# Design review: a minibinder against a UspA domain-containing protein

The feature to notice first on this target is a helix tryptophan with a phenylalanine just before it and a tyrosine three positions after. The target is a bacterial UspA domain-containing protein, and the binder is a 78-residue minibinder. Everything below, structures and outcomes alike, comes from a model's predictions; no assay has measured any of it.

Target sequence: MKMVNSIKPTETTFQRILFCTDFSENADFAFNFAVDAATRHPGSQLYLLHVIPETEAQFWKSYIYEVEGIDAKARHDINERIDQTYRSKLPKDLELKVEFRIGKDYQEILRFTRENQIDLIVMGRQGHNALQEAFFGNVTEKVVRKADSVVLVVPLSYRERLSNS

Starting design: EFKVVKTKEEIARMIEAVRADPDLASLNGVDPAKVSIERIKRNALPPINYLGERMYPLVYKGKDGKKKVFLVSVEALQ

The predicted pose of the binder on its target:
């Protein structure tokens, strides 16, 4: 057997793609790049992950679903938001696998990545609290530093370059 | 009951309705008889991220024993 680098440029593929969202404007813009990646890799699987912080899970458990699972209205609102914001952007032959997890945001992203053998993580550079003007959002920084997959970070400011023709 | 309240008009109507219902009891410290924009900001549960919108939860118990929950837009209370 030859001692040759077996990886060729055309052999790098993204077959299991994770899009992380906090439903911010930056995340919504970044989704376009996840769709593009999935479209360029036929047969790929596209996941959407939203992590509910533990502090907010108490509200869901204590006030909306005190003895049962998710309230029908919350499920309807989730489905409507996903359909309007994300599924509407998909080509008809591309499925979006939607996942919600409860926990520490970057830790749940990394766990999901390992469990599902994610090849590419797509996320915005900032999130909802980007007004603190950090160079990276805290979640994005931690994911970039610790992920074992390729990470694509999309700055919102890039949208201005695309909107002019 | 679970309602998402996103506009200033919706907030005003909710406040009026809550103040007019003598059977409500607060579960989160915002007295139905005294509910106001100021009281919501000061005394409601911490805001949550509801599908991309920051919302104050207001939680009441009605005479039927069932919870009435309002998620009130933080932005609309500005």
């Amino acid at each position: 057997m030859k001692m040759v680098n077996s990886i060729k440029p055309t052999e790098t593929t993204f077959q299991r793609i994770l899009f992380c969202t906090d439903f911010s404007e930056n995340a919504d813009f970044a989704f376009n790049f996840a769709v593009d990646a999935a479209t360029r890799h036929p047969g790929s699987q596209l996941y959407l992950l939203h992590v509910i912080p533990e502090t907010e899970a108490q509200f869901w458990k204590s006030y909306i679903y005190e003895v049962e699972g998710i309230d029908a209205k919350a499920r309807h609102d989730i489905n409507e938001r996903i359909d309007q914001t994300y599924r509407s952007k998909l080509p008809k032959d591309l499925e979006l696998k939607v996942e919600f997890r409860i926990g520490k945001d970057y830790q749940e992203i990394l766990r999901f990545t390992r469990e599902n053998q994610i090849d590419l993580i797509v996320m915005g550079r900032q999130g909802h609290n980007a007004l603190q003007e950090a160079f990276f959002g805290n979640v994005t920084e931690k994911v970039v530093r610790k992920a074992d997959s390729v990470v694509l970070v999309v700055p919102l400011s890039y949208r201005e370059r695309l909107s002019n023709s | 009951e679970f309602k998402v309240v996103k506009t200033k008009e919706e907030i005003a109507r909710m406040i009026e309705a809550v103040r007019a219902d003598p059977d409500l009891a607060s579960l989160n410290g915002v007295d139905p008889a005294k509910v106001s924009i100021e009281r919501i900001k000061r005394n409601a549960l911490p805001p949550i991220n509801y599908l991309g919108e920051r919302m104050y939860p207001l939680v009441y118990k009605g005479k039927d024993g069932k919870k009435k929950v309002f998620l009130v837009s933080v932005e609309a209370l500005q």

The tryptophan is W60, and its aromatic neighbors are F59 and Y63. In the starting design, the binder's Y50 lies against W60 and hydrogen-bonds to the target's D77. The binder's L51 sits among the target's F23, D77, I78, R81 and F100. Binder strand residues I48, P57, V59, V69 and L71 cover F59 and Y63, while F2 and V4 reach the target's K73. Each round below edits the parent sequence, meaning the best design so far.

## Round 1: N49S

N49 sits on a binder strand, where its backbone hydrogen-bonds to the target's E56. The edit puts a shorter polar side chain there.

Affinity after N49S is predicted to stand below that of the parent sequence, which stays in place. S49 keeps the backbone hydrogen bond to E56, so the contacts don't explain the drop.

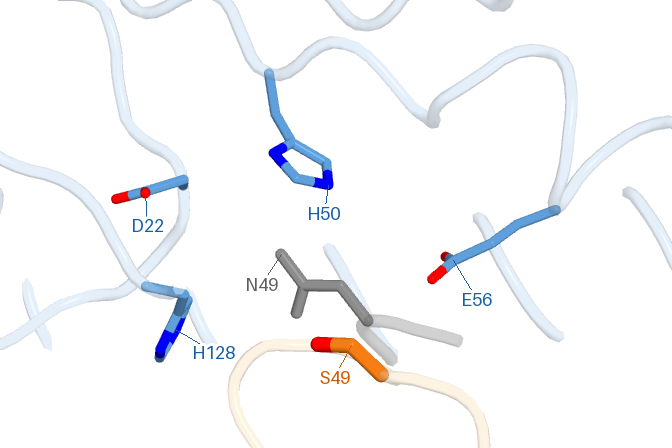
N49S on the binder, with the old side chain in gray, the new one in orange and the target's D22, H50, E56 and H128 in blue. Only one of the repeated predictions is pictured each time, with dashes for its possible hydrogen bonds; the discussion ignores those that don't recur across predictions.

## Round 2: L45I and N49K

L45, in a binder loop, rests against the target's Y63. N49 again offers its backbone to E56. One edit reshapes a greasy side chain; the other brings in a long, positively charged one.

In the L45I, N49K variant, recognition of the target is predicted to be much poorer, and the parent sequence stands. The model finds no placement it trusts, so the new contacts can't be read. Lysine's added length and charge may not suit this spot, but the round doesn't separate the two edits.

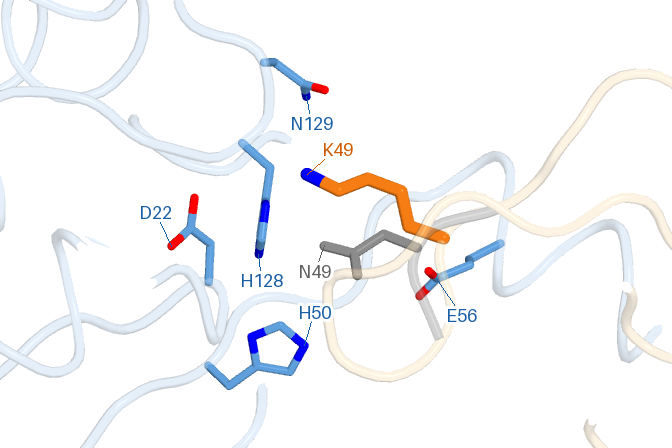
N49K on the binder, near the target's D22, H50, E56, H128 and N129.

## Round 3: K67W and V69Y

Both residues are on the binder's last strand. K67 lies along the target's Y63, pairs its charge with E66 and hydrogen-bonds to the backbone of S62. V69 covers F59. Both edits install large aromatic side chains.

The K67W, V69Y variant is likely to bind the target far less avidly than the parent sequence, which is kept. No dependable pose emerges. Tryptophan can't replace lysine's charge opposite E66, and tyrosine is much bulkier than valine; either could contribute.

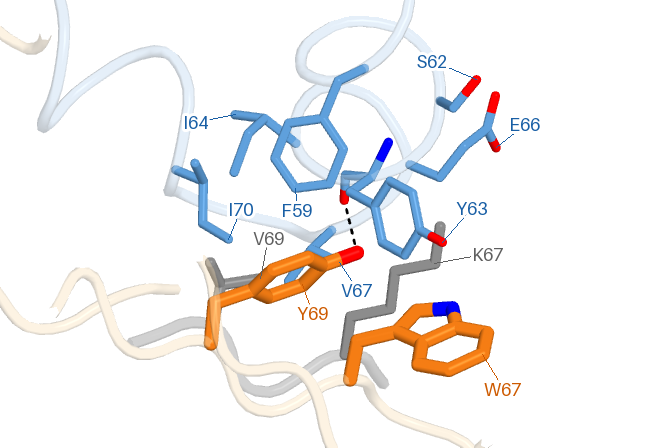
K67W and V69Y on the binder, with the target's F59, S62, Y63 and E66 among the residues drawn.

## Round 4: Y50F and L51K

Y50, on a strand, touches W60 and D77 and hydrogen-bonds to D77. Next to it, loop residue L51 lies among F23, D77, I78, R81 and F100, with its backbone bonded to R81. The edits remove the tyrosine's hydroxyl and replace leucine with a charged side chain.

Annotation for Y50F with L51K: probably a much worse binder. The parent sequence is unchanged. The complex isn't placed with confidence. Phenylalanine can't make the side-chain hydrogen bond to D77, and lysine puts a positive charge in a largely greasy site near R81, but the two effects can't be told apart.

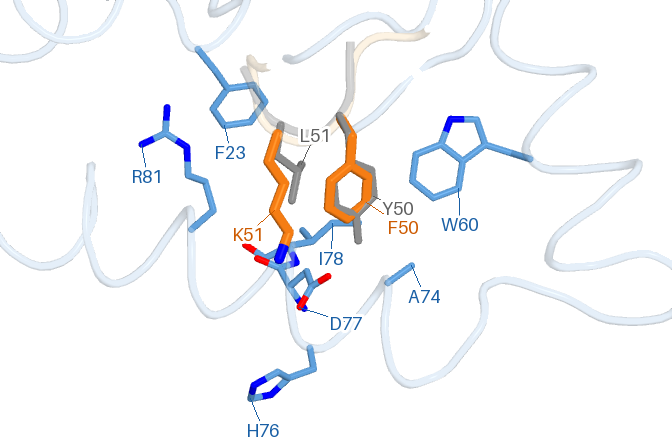
Y50F and L51K, laid onto the earlier design's pose, with the target's F23, W60, D77, I78 and R81.

## Round 5: K61E

K61 is on a binder strand and has no steady contact with the target. The edit reverses its charge.

K61E on the target: a probable improvement. It is carried forward into the parent sequence. E61 doesn't settle against the target either, and the backbone hydrogen bond from the binder's G52 to the target's H128 is lost. The contacts therefore don't account for the predicted gain.

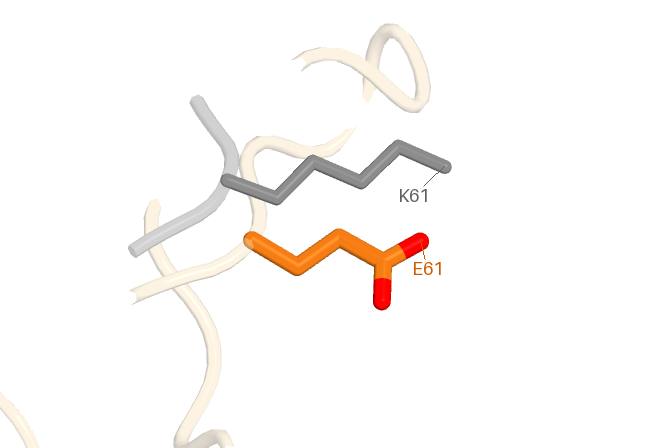
K61E on the binder, with no target residue close enough to be drawn.

## Round 6: K3L and Y50F

K3, on the binder's first strand, only grazes the target's K73. Y50 now touches I64 as well as W60 and D77, and still hydrogen-bonds to D77. The edits swap a lysine for a greasy leucine and again remove the tyrosine's hydroxyl.

Variant K3L, Y50F, scored against the target: a large predicted loss in affinity. The parent sequence holds. Again there is no trustworthy pose. Losing the hydroxyl that serves D77 is a plausible cause, though K3L could also contribute.

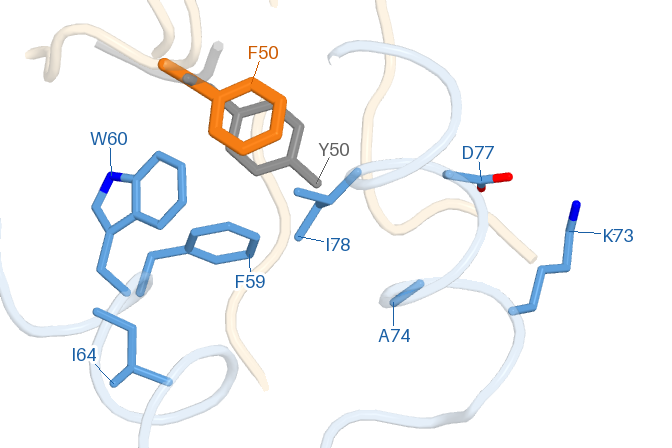
Y50F on the binder, with the target's W60, I64 and D77 among the residues drawn.

## Round 7: K3Y and P57V

K3 makes the same slight contact with K73. P57, on the third strand, sits against the target's F59. The edits place an aromatic ring at the first position and a branched greasy side chain at the second.

Affinity after K3Y and P57V is predicted to stand below that of the parent sequence, which remains. Y3 still grazes K73 and V57 still meets F59, so the contacts give no reason for the decline.

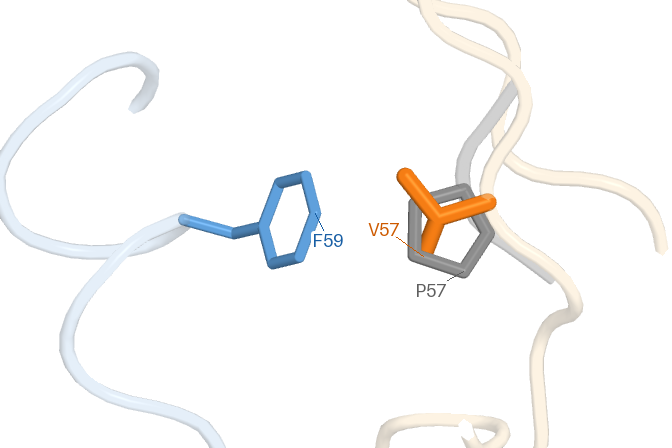
P57V on the binder, facing the target's F59.

## Round 8: F2I and Y56R

F2, in the binder's opening loop, touches the target's I64, D71, K73 and A74. Y56, on the third strand, has no steady target contact. The edits trade an aromatic side chain for a smaller greasy one, and a tyrosine for a positively charged arginine.

In the F2I, Y56R variant, recognition of the target is predicted to be better, and both edits enter the parent sequence. I2 keeps D71, K73 and A74, gives up I64 and gains a backbone hydrogen bond to D71. R56 still makes no steady contact. The new bond may help, but the gain can't be assigned to either edit.

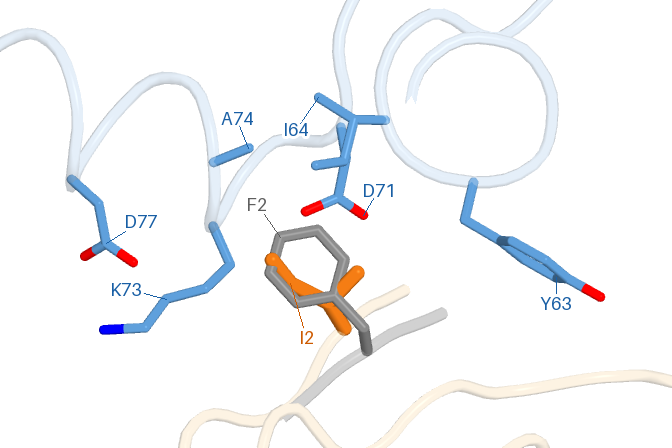
F2I on the binder, with the target's I64, D71, K73 and A74 among the residues drawn.

## Round 9: I2L and V5P

I2 touches D71, K73 and A74, with its backbone bonded to D71. V5, on the first strand, has no steady target contact. The edits exchange one greasy side chain for another of the same size and put a proline in the strand.

The I2L, V5P variant is likely to bind the target far less avidly than the parent sequence, which is retained. L2 keeps only K73, P5 touches nothing steadily, and the binder's N49 loses a side-chain hydrogen bond to the backbone of D22. These losses fit the outcome, but either edit could be behind them.

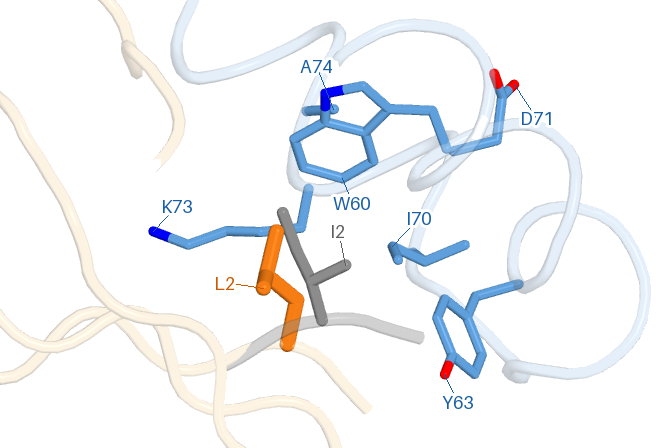
I2L on the binder, with the target's D71, K73 and A74 among the residues drawn.

## Round 10: L51D

L51 still lies among F23, D77, I78, R81 and F100, with its backbone bonded to R81. This edit, made alone, puts a negative charge there.

Annotation for L51D: probably a much worse binder. The parent sequence carries on. The model is unsure where the variant sits. Aspartate is small and charged where leucine offered a greasy surface to F23, I78 and F100, which probably outweighs any attraction to R81.

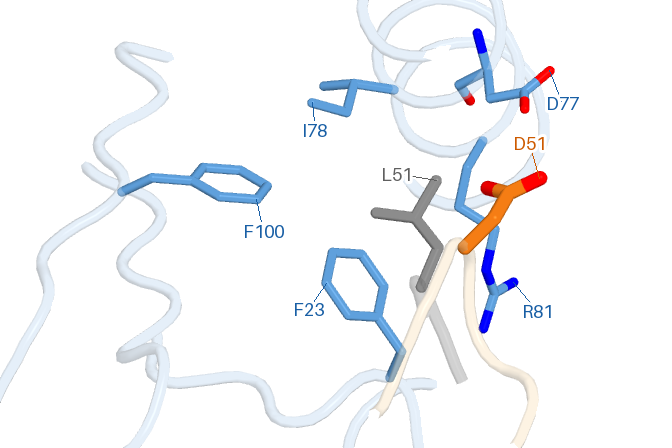
L51D, laid onto the earlier design's pose, with the target's F23, D77, I78, R81 and F100.

## Round 11: I2A and K67R

I2 holds its contacts with D71, K73 and A74. K67 now makes only light contact with Y63. The edits shrink the first side chain and replace the second with another positively charged one.

I2A with K67R on the target: a probable impairment, and a large one. Neither edit is kept. No reliable pose is available. Alanine offers less greasy surface than isoleucine, a possible reason, but K67R isn't ruled out.

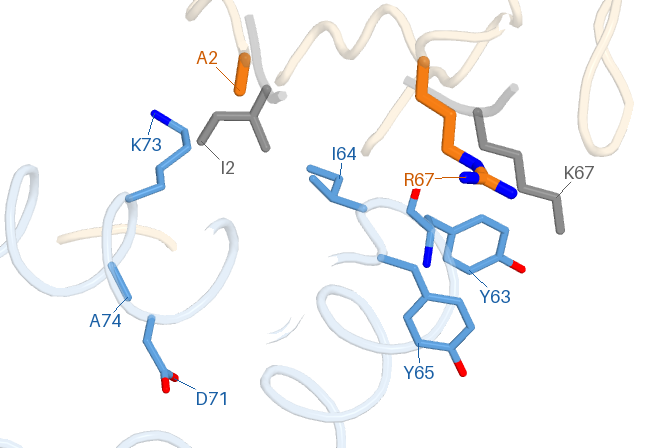
I2A and K67R on the binder, with the target's Y63, D71, K73 and A74 among the residues drawn.

## Round 12: G52S

G52, in the loop after L51, lies lightly against the target's D22, F23 and H128. The edit adds a small polar side chain.

Variant G52S, scored against the target: a large predicted loss in affinity. G52 stays in the parent sequence. The pose is too uncertain to show what S52 touches. There may be no room for even a small side chain here.

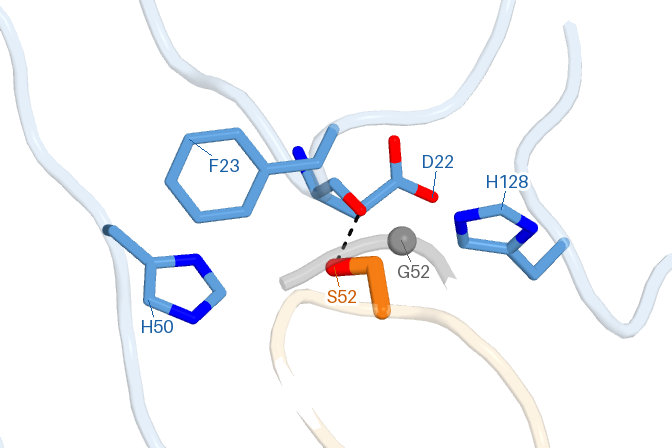
G52S on the binder, near the target's D22, F23, H50 and H128.

## Round 13: V69Q

V69, on the last strand, covers the target's F59 and Y63. The edit replaces its greasy side chain with a longer polar one.

Affinity after V69Q is predicted to stand far below that of the parent sequence, which is unchanged. The model offers no firm position for the variant. Glutamine's polar end is probably a poor match for two aromatic rings.

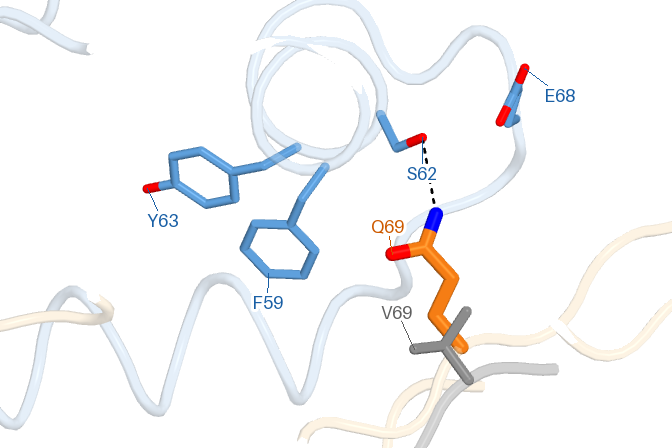
V69Q on the binder, with the target's F59, S62, Y63 and E68.

## Round 14: A25R

A25 is in a binder loop with no steady target contact. The edit gives it a long, positively charged side chain.

In the A25R variant, recognition of the target is predicted to be better, so R25 joins the parent sequence. R25 makes no steady target contact, and Y50 loses its touch on I64. The contacts leave the gain unexplained.

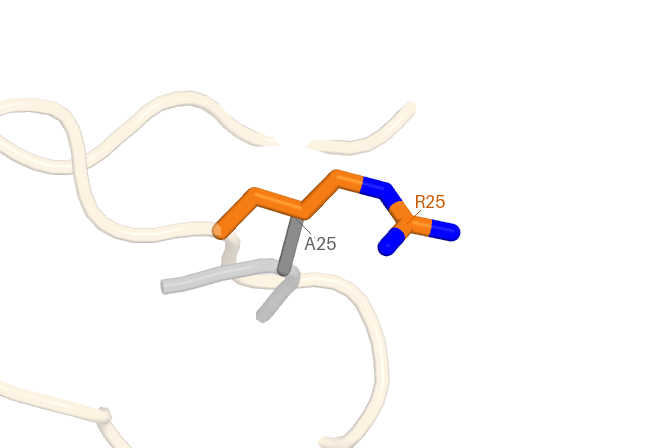
A25R on the binder, with no target residue close enough to be drawn.

## Round 15: P57M

P57 still sits against F59. The edit replaces the compact proline with a longer, flexible greasy side chain.

The P57M variant is likely to bind the target far less avidly than the parent sequence, which keeps its proline. There is no settled pose to read. Methionine's extra length may be hard to fit against F59.

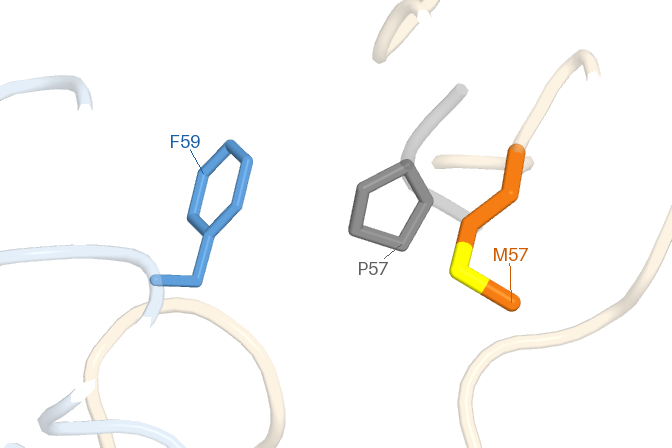
P57M, laid onto the earlier design's pose, with the target's F59.

## Round 16: E1L

E1, at the start of the binder, lies against the target's K73. The edit exchanges its negative charge for a greasy side chain.

Annotation for E1L: probably a worse binder. E1 is retained. L1 leaves K73 and only brushes D71, while I2 and Y50 both pick up I64. Those gains don't offset the change, perhaps because the charge that suits K73 is gone.

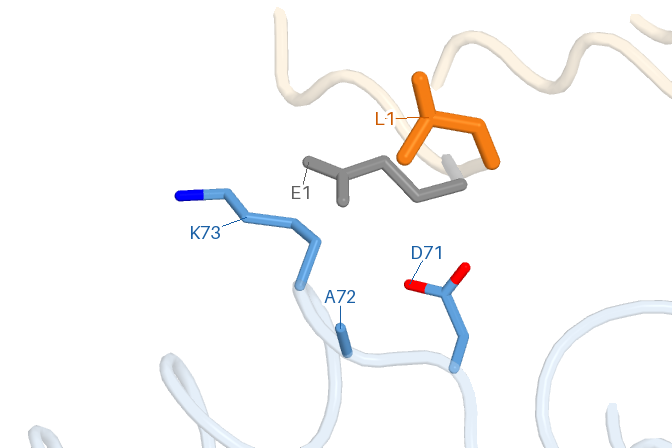
E1L on the binder, near the target's D71, A72 and K73.

## Round 17: I48Y and Y50H

I48, on the second strand, covers E56 and F59. Y50 touches W60 and D77 and hydrogen-bonds to D77. The edits put a bulkier aromatic at the first position and a smaller, more polar ring at the second.

I48Y with Y50H on the target: a probable impairment, again large. The parent sequence stands. The variant has no convincing pose. Extra bulk at 48 and the loss of tyrosine at 50 are both possible reasons, and the round can't choose between them.

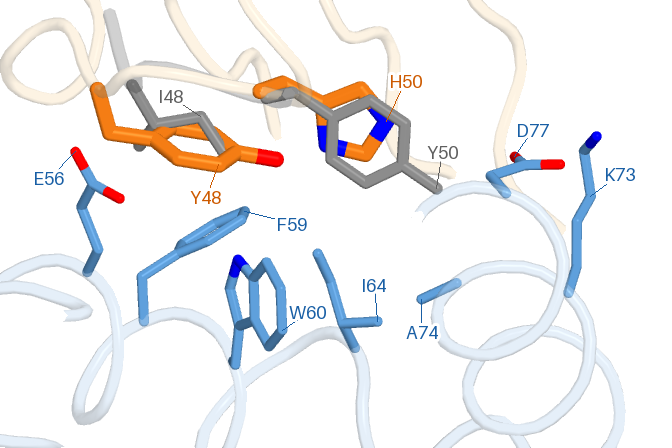
I48Y and Y50H on the binder, with the target's E56, F59, W60 and D77 among the residues drawn.

## The final design

The best design overall is the parent sequence after A25R. It differs from the starting design by F2I, A25R, Y56R and K61E, and its predicted affinity is far better.

Final design: EIKVVKTKEEIARMIEAVRADPDLRSLNGVDPAKVSIERIKRNALPPINYLGERMRPLVYEGKDGKKKVFLVSVEALQ

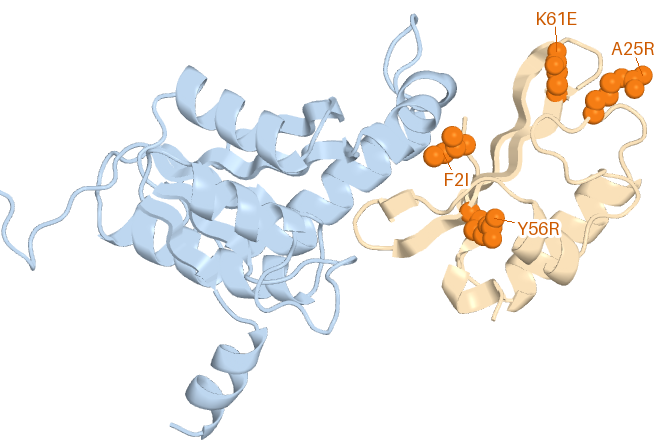
The whole final complex, with the target in pale blue, the binder in pale orange and the side chains that differ from the start as orange spheres.

## What this target wants from a binder

The predictions favor a greasy, uncharged side chain at binder position 51, facing the target's F23, I78 and F100. L51D fails there alone, and L51K fails alongside Y50F. Next to it, they favor glycine at 52, where even serine costs a great deal.

At position 50 they favor tyrosine, which can meet W60 and hydrogen-bond to D77. Every variant without it falls far, though always with a second edit present.

Against F59 and Y63, compact greasy side chains look best. Valine at 69 is clearly preferred to glutamine, and proline at 57 to methionine. The cases against tyrosine at 69, valine at 57 and tyrosine at 48 are weaker, because each came with another edit.

Near K73, a negative charge at position 1 is favored over leucine. Isoleucine at 2 sits well beside D71, K73 and A74, but its advantage over phenylalanine, leucine or alanine was never isolated. At 49, asparagine is preferred to serine for reasons the contacts don't show.

Away from the contacts, K61E and A25R are each predicted to help alone, and Y56R arrives in a favorable pair. Charged edits at such positions are worth trying, though nothing here explains their benefit. What to avoid is clearer: charge at 51, added bulk at 52 and a polar side chain at 69.